A lone phenylalanine, the only one in the target's sequence, sits on a beta strand among the aliphatic and small polar residues that make up the binding site. The target is a DUF2007 domain-containing protein from Bacteroidota, and the binder is a nanobody. Every structure and every effect on binding described here is predicted by computation, not measured.

Target sequence: MQNKIVKLKSYDRVDEAKLDQQVLTEHDISSSIYDSTSAQVLPMLQDVGESVVVMVFEKDYEKALKVLSDYHQYDGGVS

Starting nanobody: QVQLQESGGGLVQAGGSLRLSCAASGYTSSIYLMGWYRQAPGKEREFVAAIILGVLTFYADSVKGRFTISRDNAKNTVYLQMNSLKPEDTAVYYCAASLDDDPDTFYWGQGTQVTVSS

In silico complex, binder last:
């Protein structure tokens, strides 16, 4: 299903999600940030204090996981 | 029957701006996706931008930072603000929509021509 979106990663803070979104964009992966403090609430994410979520198309999910894993591994000093 | 009506296409010089509109009607369940695809002659129709679940915006890499998708509060009209247009943006732009109960089935508008001259 080309149009399906899936949750990639949850965050405590929007700025963390925005940094990861920038990395995804640099690798040509479209993403969207859902923040539960928005006036528009997804039915499945209506809990108070719900985290910030980065959403991607399902077709990009595995690539997106690898991109972020590689980025954070490098940032964490493993390479 | 879902109907989509595009407007706002035309001829513009490179570096210029256009705003496309798409009004949806005739849907019997909530809209899952509204967005824009484009097709240049001899090329496959390609994704441009979409709003999914009324709040999540997605953009193709080639338009990110130049195009902005938005919608009105009634959730039946979407807009595509196209800035910093390039000749390679020349295409027929199609409004697309799908419904929550069958998100994989797209309904399409008839298309609006955007031509960007150098």
């Amino acid at each position: 299903m080309q149009n399906k979106i899936v949750k990639l990663k949850s965050y405590d803070r929007v700025d963390e999600a925005k940094l990861d979104q920038q990395v995804l964009t640099e690798h040509d992966i479209s993403s969207s940030i859902y923040d539960s403090t928005s006036a528009q609430v997804l039915p499945m994410l209506q809990d108070v204090g719900e985290s910030v979520v980065v959403m991607v198309f399902e077709k990009d999910y595995e690539k997106a996981l690898k991109v972020l894993s590689d980025y954070h591994q490098y940032d964490g000093g493993v390479s | 029957q879902v109907q989509l009506q595009e407007s706002g296409g035309g001829l513009v010089q490179a570096g210029g701006s256009l705003r496309l509109s798409c009004a949806a009607s005739g849907y019997t369940s909530s809209i899952y996706l509204m967005g824009w695809y484009r097709q240049a002659p001899g090329k496959e129709r390609e994704f441009v931008a979409a709003i999914i679940l009324g709040v999540l915006t997605f953009y193709a890499d080639s338009v990110k930072g130049r195009f902005t998708i938005s919608r009105d509060n009634a959730k039946n009209t979407v807009y595509l603000q196209m800035n910093s247009l390039k000749p390679e943006d020349t295409a027929v732009y199609y409004c697309a929509a799908s419904l929550d109960d069958d998100p994989d089935t797209f309904y399409w508008g008839q298309g609006t021509q955007v031509t960007v001259s150098s």

Numbering runs sequentially along each chain and follows no antibody scheme. In the starting model, the binder's CDR2 lies against the target's strands, while CDR1 and CDR3 meet the target's N-terminal segment. A script picks the replacements, and each candidate is built from and compared with the incumbent, the best design so far.

Candidate 1 is F58L. The binder's Phe58, in CDR2, rests against target Ile5, Ser30, Ser31, Ser32, Met55, Val56 and Phe57. Predicted binding is greatly reduced, and the nanobody can no longer be placed reliably on the target. Leucine is still hydrophobic, so the likely loss is the broad, flat ring that spans neighbouring strands.

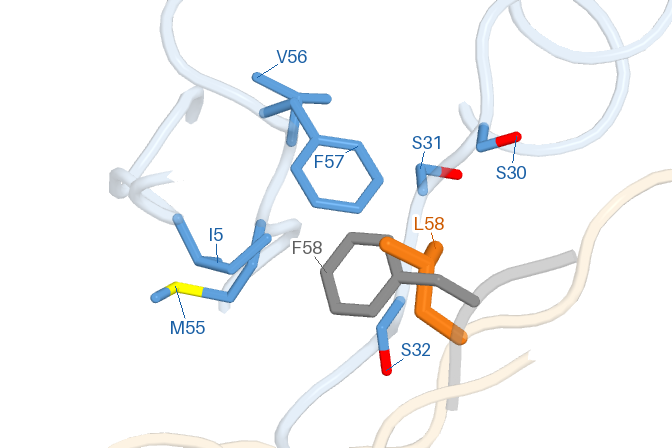
F58L, with the old side chain in gray, the new one in orange, and target residues including Ile5, Ser32, Met55 and Phe57 in blue. Only one of the repeated predictions is pictured each time, with dashes for its possible hydrogen bonds; the text goes by what most predictions agree on, which may be fewer bonds.

Candidate 2, D104F, changes a CDR3 aspartate that lies against target Met1. The modelled interaction gets much weaker, with no dependable bound arrangement. The ring may be too bulky here, or the negative charge may be useful near the target's N-terminus.

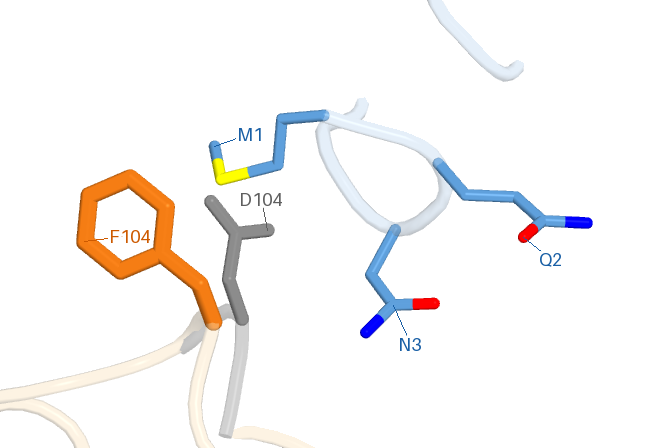
D104F laid onto the incumbent's pose, beside target Met1, Gln2 and Asn3.

Candidate 3 combines two CDR2 replacements, L53A+L56M. Binder Leu53 only grazes target Ile5 and Leu42, whereas Leu56 sits against target Ser32, Tyr34 and Met55. The pair is predicted to be highly damaging, and the geometry of the complex becomes uncertain. Alanine removes hydrophobic surface and methionine adds flexibility, either of which could be responsible.

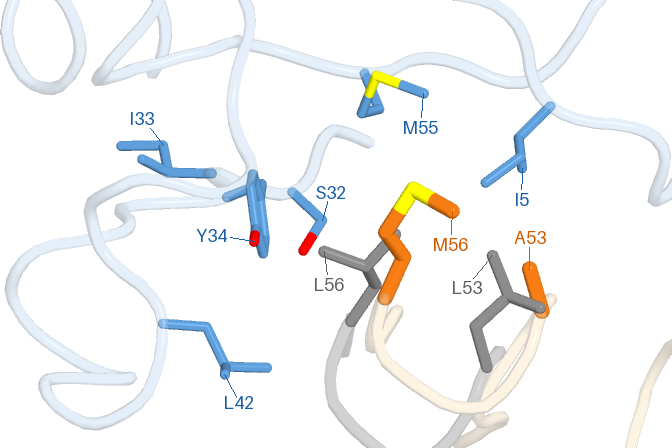
L53A+L56M with target Ile5, Ser32, Tyr34, Leu42 and Met55.

Candidate 4 is L33W+T57A. Binder Leu33, in CDR1, touches target Asn3, and Thr57, in CDR2, hydrogen-bonds through its backbone to target Ser32. This is expected to be a far weaker binder, and it finds no convincing position on the target. Alanine could still make a backbone bond, so crowding by tryptophan is plausible, but the two effects cannot be separated.

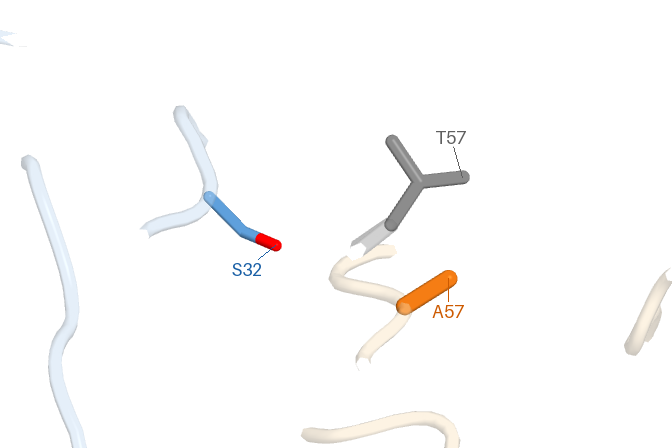
The T57A replacement next to target Ser32.

Candidate 5, D104I, puts a branched aliphatic residue in place of the aspartate that contacts target Met1. Predicted binding is sharply reduced, leaving no trustworthy contacts to inspect. Two hydrophobic residues of different shape now fare alike, which suggests that aspartate's charge or small polar character matters.

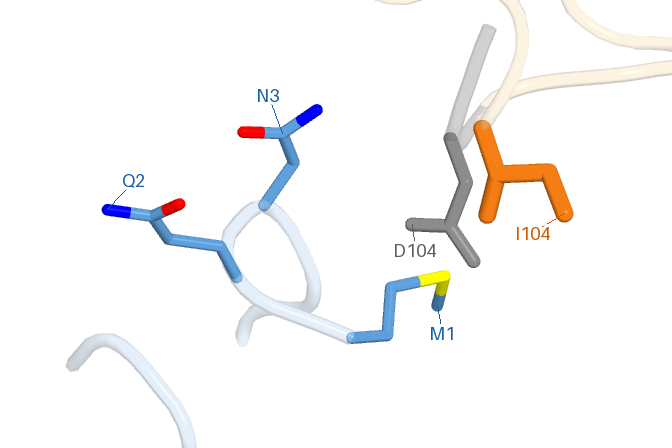
D104I superposed on the incumbent's pose, near target Met1, Gln2 and Asn3.

Candidate 6 is L53W, at the CDR2 leucine that brushes target Ile5 and Leu42. The modelled interaction gets stronger. Trp53 packs against target Ile5, Met44 and Leu45, probably because the larger indole bridges a gap between a strand and a hydrophobic loop that leucine hardly reaches. This candidate replaces the starting design as the incumbent.

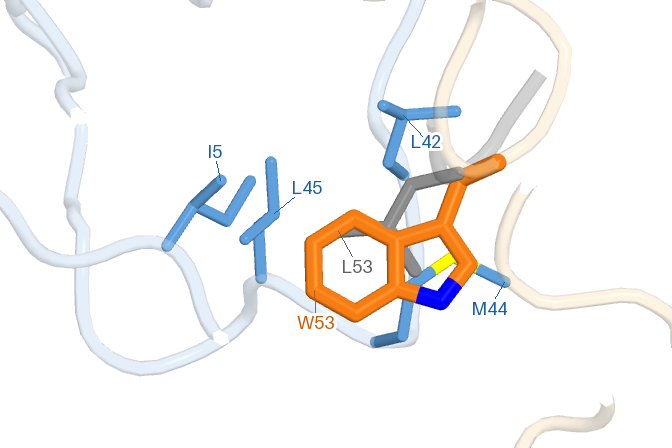
L53W among target Ile5, Leu42, Met44 and Leu45.

Candidate 7 changes CDR3 with P103T+F106L. The backbone of binder Pro103 hydrogen-bonds to target Asn3, and Phe106 leans on the same asparagine. The combination is predicted to be advantageous, and both replacements are carried forward. Thr103 keeps the backbone bond, while Leu106 makes only glancing contact with Asn3. The contacts do not explain the gain, and neither replacement can be credited alone.

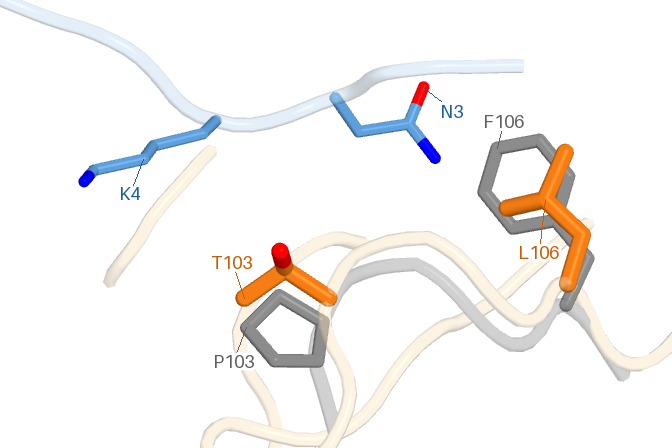
P103T+F106L beside target Asn3 and Lys4.

Candidate 8 is W53T. In the current incumbent, Trp53 covers target Ile5, Leu42 and Met44. The result is expected to be a much weaker binder. Thr53 loses Ile5 and merely skims Leu42 and Met44, so it appears too short to bury this nonpolar patch.

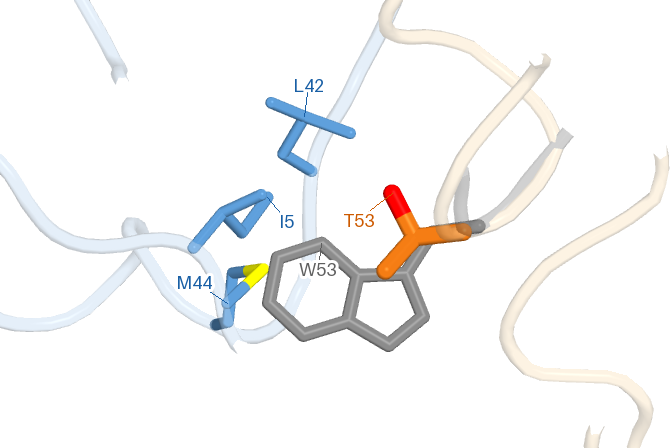
W53T with target Ile5, Leu42 and Met44.

Candidate 9, F58L+Y59L, replaces adjacent CDR2 aromatics. Phe58 lies across target Ile5, Ser30 to Ser32 and Met55 to Phe57, and the Tyr59 backbone bonds to target Ser30. Predicted binding is heavily reduced, and no clear docking emerges. F58L alone had a similar effect on the starting design and may account for this one, leaving the value of the tyrosine ring unknown.

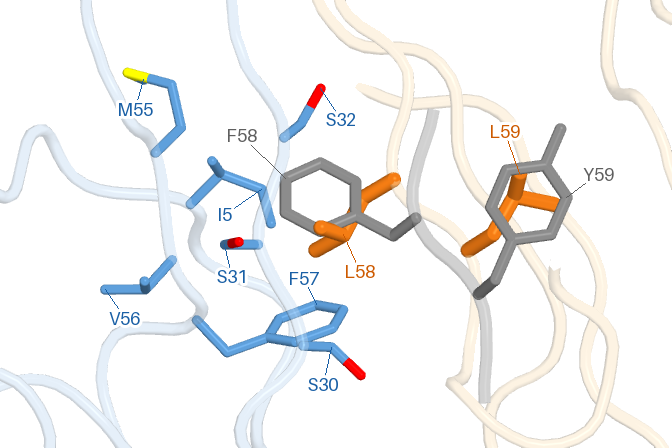
F58L+Y59L facing target Ile5, Ser30 to Ser32 and Met55 to Phe57.

Candidate 10 is L33V+L106Y. Both binder leucines face target Asn3, Leu33 closely and Leu106 only lightly. The modelled interaction becomes far weaker, and the binder's placement is unreliable. Valine may leave a gap beside the asparagine, or tyrosine may crowd it; this pairing cannot distinguish the two.

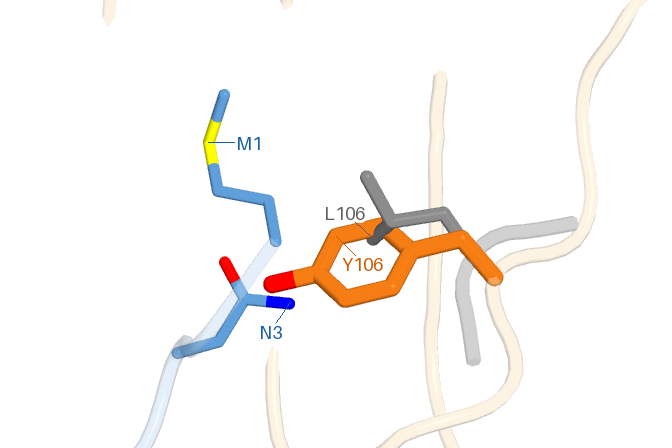
L106Y laid onto the incumbent's pose, with target Met1 and Asn3.

Candidate 11, T57Y, alters the CDR2 threonine whose backbone bonds to target Ser32. Predicted binding is reduced, so the incumbent stands. Tyr57 keeps that bond and adds no new contact, while elsewhere binder Asp104 loses touch with target Met1. The larger side chain may shift how the nanobody sits, although the local contacts give no direct explanation.

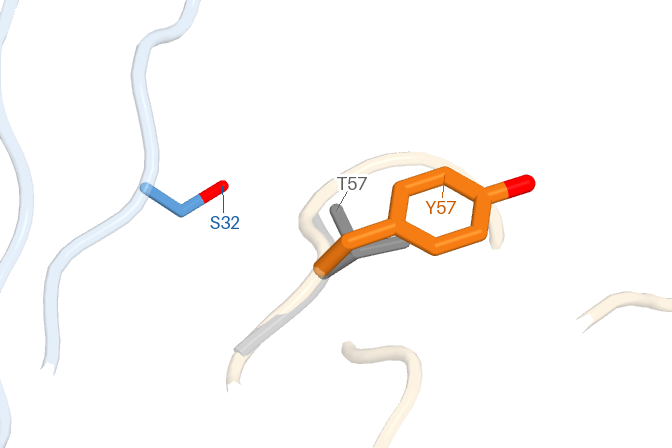
T57Y alongside target Ser32.

Candidate 12 is W53D, exchanging the indole that rests on target Ile5, Leu42 and Met44 for a carboxylate. It is predicted to be severely damaging. Asp53 retains just a faint contact with Leu42. As with threonine, a short polar side chain seems unable to cover the patch, and a charge is probably also costly beside nonpolar residues.

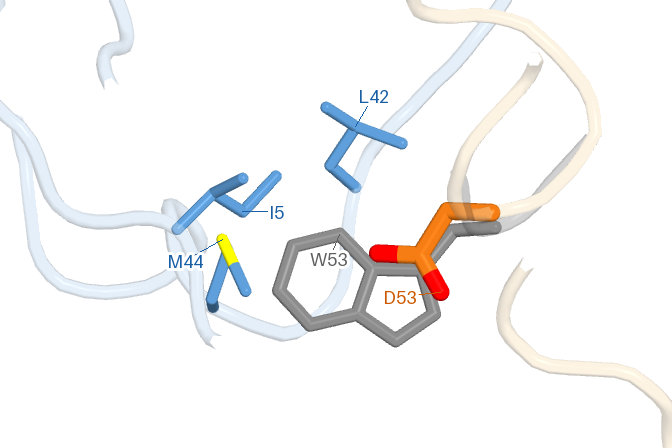
W53D with target Ile5, Leu42 and Met44.

Candidate 13 is L33R+F58T. Binder Leu33 adjoins target Asn3, and Phe58 spans the strand surface around target Ile5, Ser32 and Met55. A far weaker binder is expected, and the model settles on no credible complex. Losing the ring at position 58 would fit the earlier results, though a long, charged arginine at position 33 could contribute too.

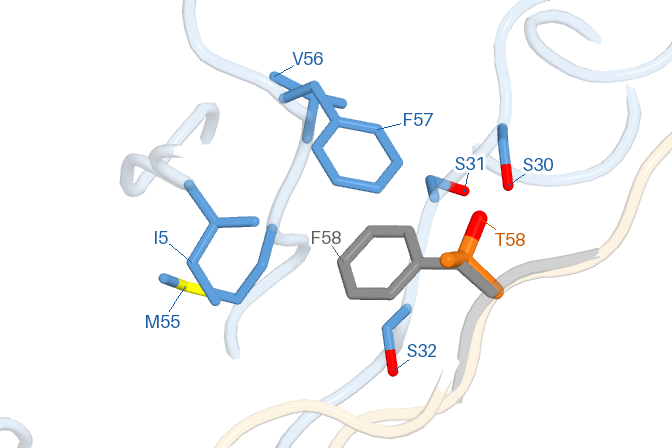
F58T placed on the incumbent's pose, with target residues including Ile5, Ser32, Met55 and Phe57.

Candidate 14, L56V, changes the CDR2 leucine that now sits against target Tyr34 and Leu42. The modelled interaction weakens greatly. Val56 touches target Met55 instead, and its binder neighbour Val55 loses contact with target Gln40 and Leu42. Leucine's extra reach probably helps hold this part of CDR2 against the target's loop.

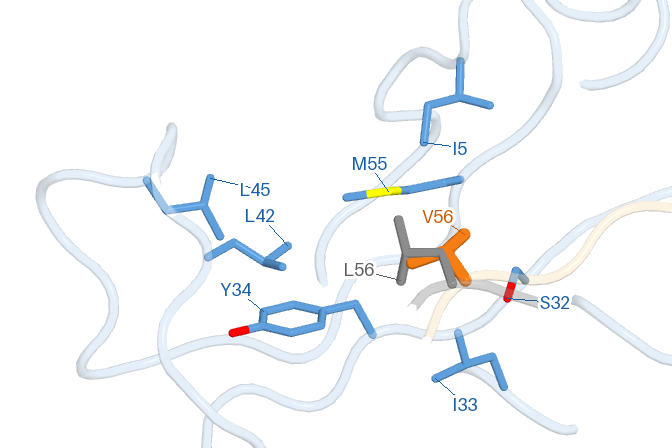
L56V amid target residues including Ser32, Tyr34, Leu42 and Met55.

Candidate 15 is S30G+I52F. The binder's Ser30, in CDR1, has no consistent contact with the target, while Ile52, in CDR2, meets target Ile5 and Phe57. Predicted binding is improved, and this candidate becomes the incumbent. Gly30 likewise stays out of the interface, but Phe52 keeps isoleucine's partners and adds target Asn3 and Lys4.

The surrounding contacts also rearrange. Binder Tyr32 gives up its packing and hydrogen bond with target Asn3 and lies against Lys4. Framework Tyr37 gains contact with target Met1 and a hydrogen bond to the Gln2 backbone, while framework Lys64 loses its bond to target Thr25. The new ring plausibly helps seat the target's N-terminal segment, but glycine could also help by changing the shape of CDR1, and neither is tested alone.

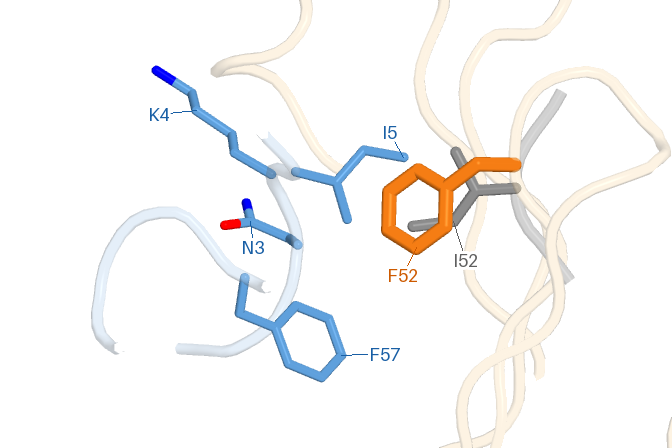
I52F with target Asn3, Lys4, Ile5 and Phe57.

Candidate 16, L33I, swaps the CDR1 leucine beside target Asn3 for its isomer. The replacement is predicted to be very damaging. Ile33 still rests against Asn3, so the contacts do not account for the drop. Branching closer to the backbone may disturb the binder's own packing.

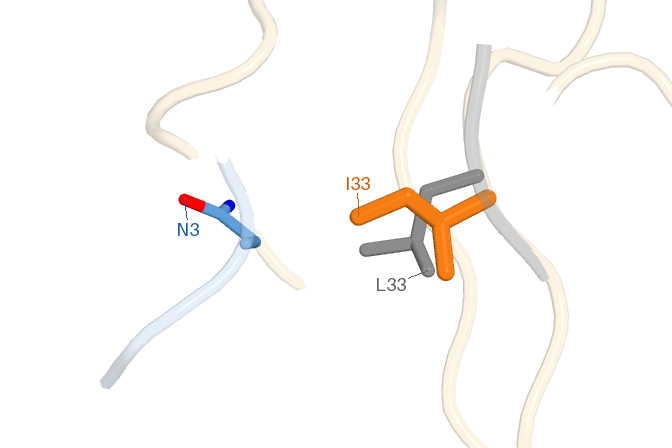
L33I next to target Asn3.

Candidate 17 is Y32L+L33V, both in CDR1. Tyr32 lies against target Lys4 and hydrogen-bonds to the backbone of target Ile5, and Leu33 contacts target Asn3. Predicted binding is much reduced, with no well-defined bound position. Leucine cannot supply tyrosine's hydroxyl, and valine branches at the same carbon as isoleucine, so both replacements may play a part.

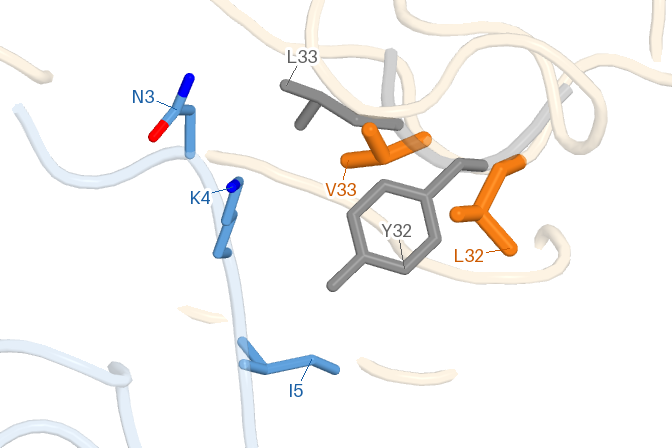
Y32L+L33V overlaid on the incumbent's pose, near target Asn3, Lys4 and Ile5.

Candidate 18, Y32W, substitutes another aromatic for the tyrosine that engages target Lys4 and the Ile5 backbone. The modelled interaction gets far weaker, and the complex cannot be predicted with confidence. Aromatic character alone seems insufficient: the indole is bulkier and probably cannot put a hydrogen-bonding group where the hydroxyl sits.

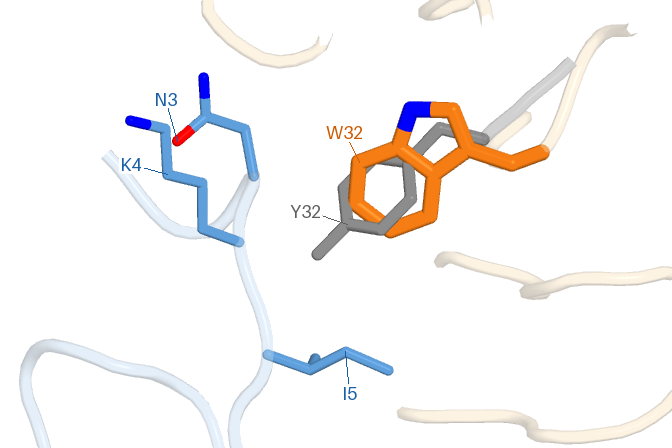
Y32W laid onto the incumbent's pose, with target Asn3, Lys4 and Ile5.

The best design overall is candidate 15, which carries S30G+I52F+L53W+P103T+F106L. It is expected to be a much stronger binder than the starting nanobody, and its interface is modelled with confidence.

Final sequence: QVQLQESGGGLVQAGGSLRLSCAASGYTSGIYLMGWYRQAPGKEREFVAAIFWGVLTFYADSVKGRFTISRDNAKNTVYLQMNSLKPEDTAVYYCAASLDDDTDTLYWGQGTQVTVSS

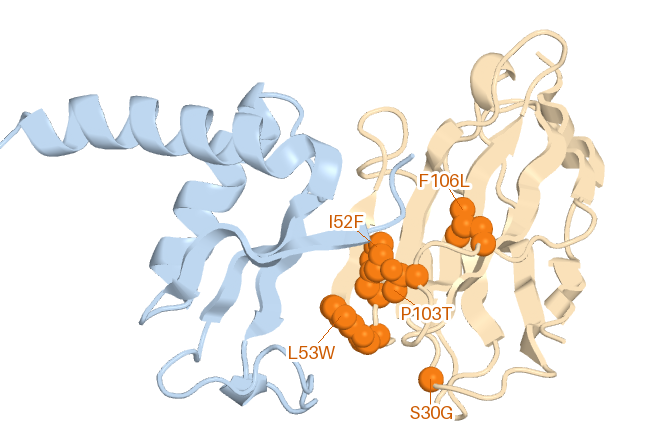
The whole final complex, with the target in pale blue, the binder in pale orange and the side chains that differ from the start as orange spheres.

Against this target, the predictions favor a CDR2 that lays large hydrophobic side chains over the strands and the adjoining loop. Binder Phe58 covers the surface formed by target Ile5, Ser30 to Ser32 and Met55 to Phe57. At position 53, tryptophan reaches target Ile5, Leu42 and Met44 and is preferred to leucine. Leu56 has the length to meet target Tyr34 and Leu42, with Val55 beside it on target Gln40 and Leu42. Phe52, introduced together with Gly30, links target Phe57 to the N-terminal segment. The backbones of binder residues 57 and 59 add hydrogen bonds to target Ser32 and Ser30, and threonine is preferred to tyrosine at 57.

Around the target's N-terminus, the models favor exact shape and well-placed polar groups. Binder Tyr32 bonds to the target's Ile5 backbone, Leu33 fits against target Asn3, and Asp104 forms a salt bridge with target Lys4 in the final model. Thr103 and Leu106 are supported only as a pair. Framework Tyr37, Phe47 and Trp108 also contact this end of the target, and framework Asp61 lies near the like charge of target Asp28, but none of these is varied.

The predictions argue against short polar residues at binder position 53, valine at 56, loss of the ring at 58, hydrophobic residues at 104 and tryptophan at 32. They also favor leaving leucine at 33, where even its isomer is predicted to weaken binding greatly.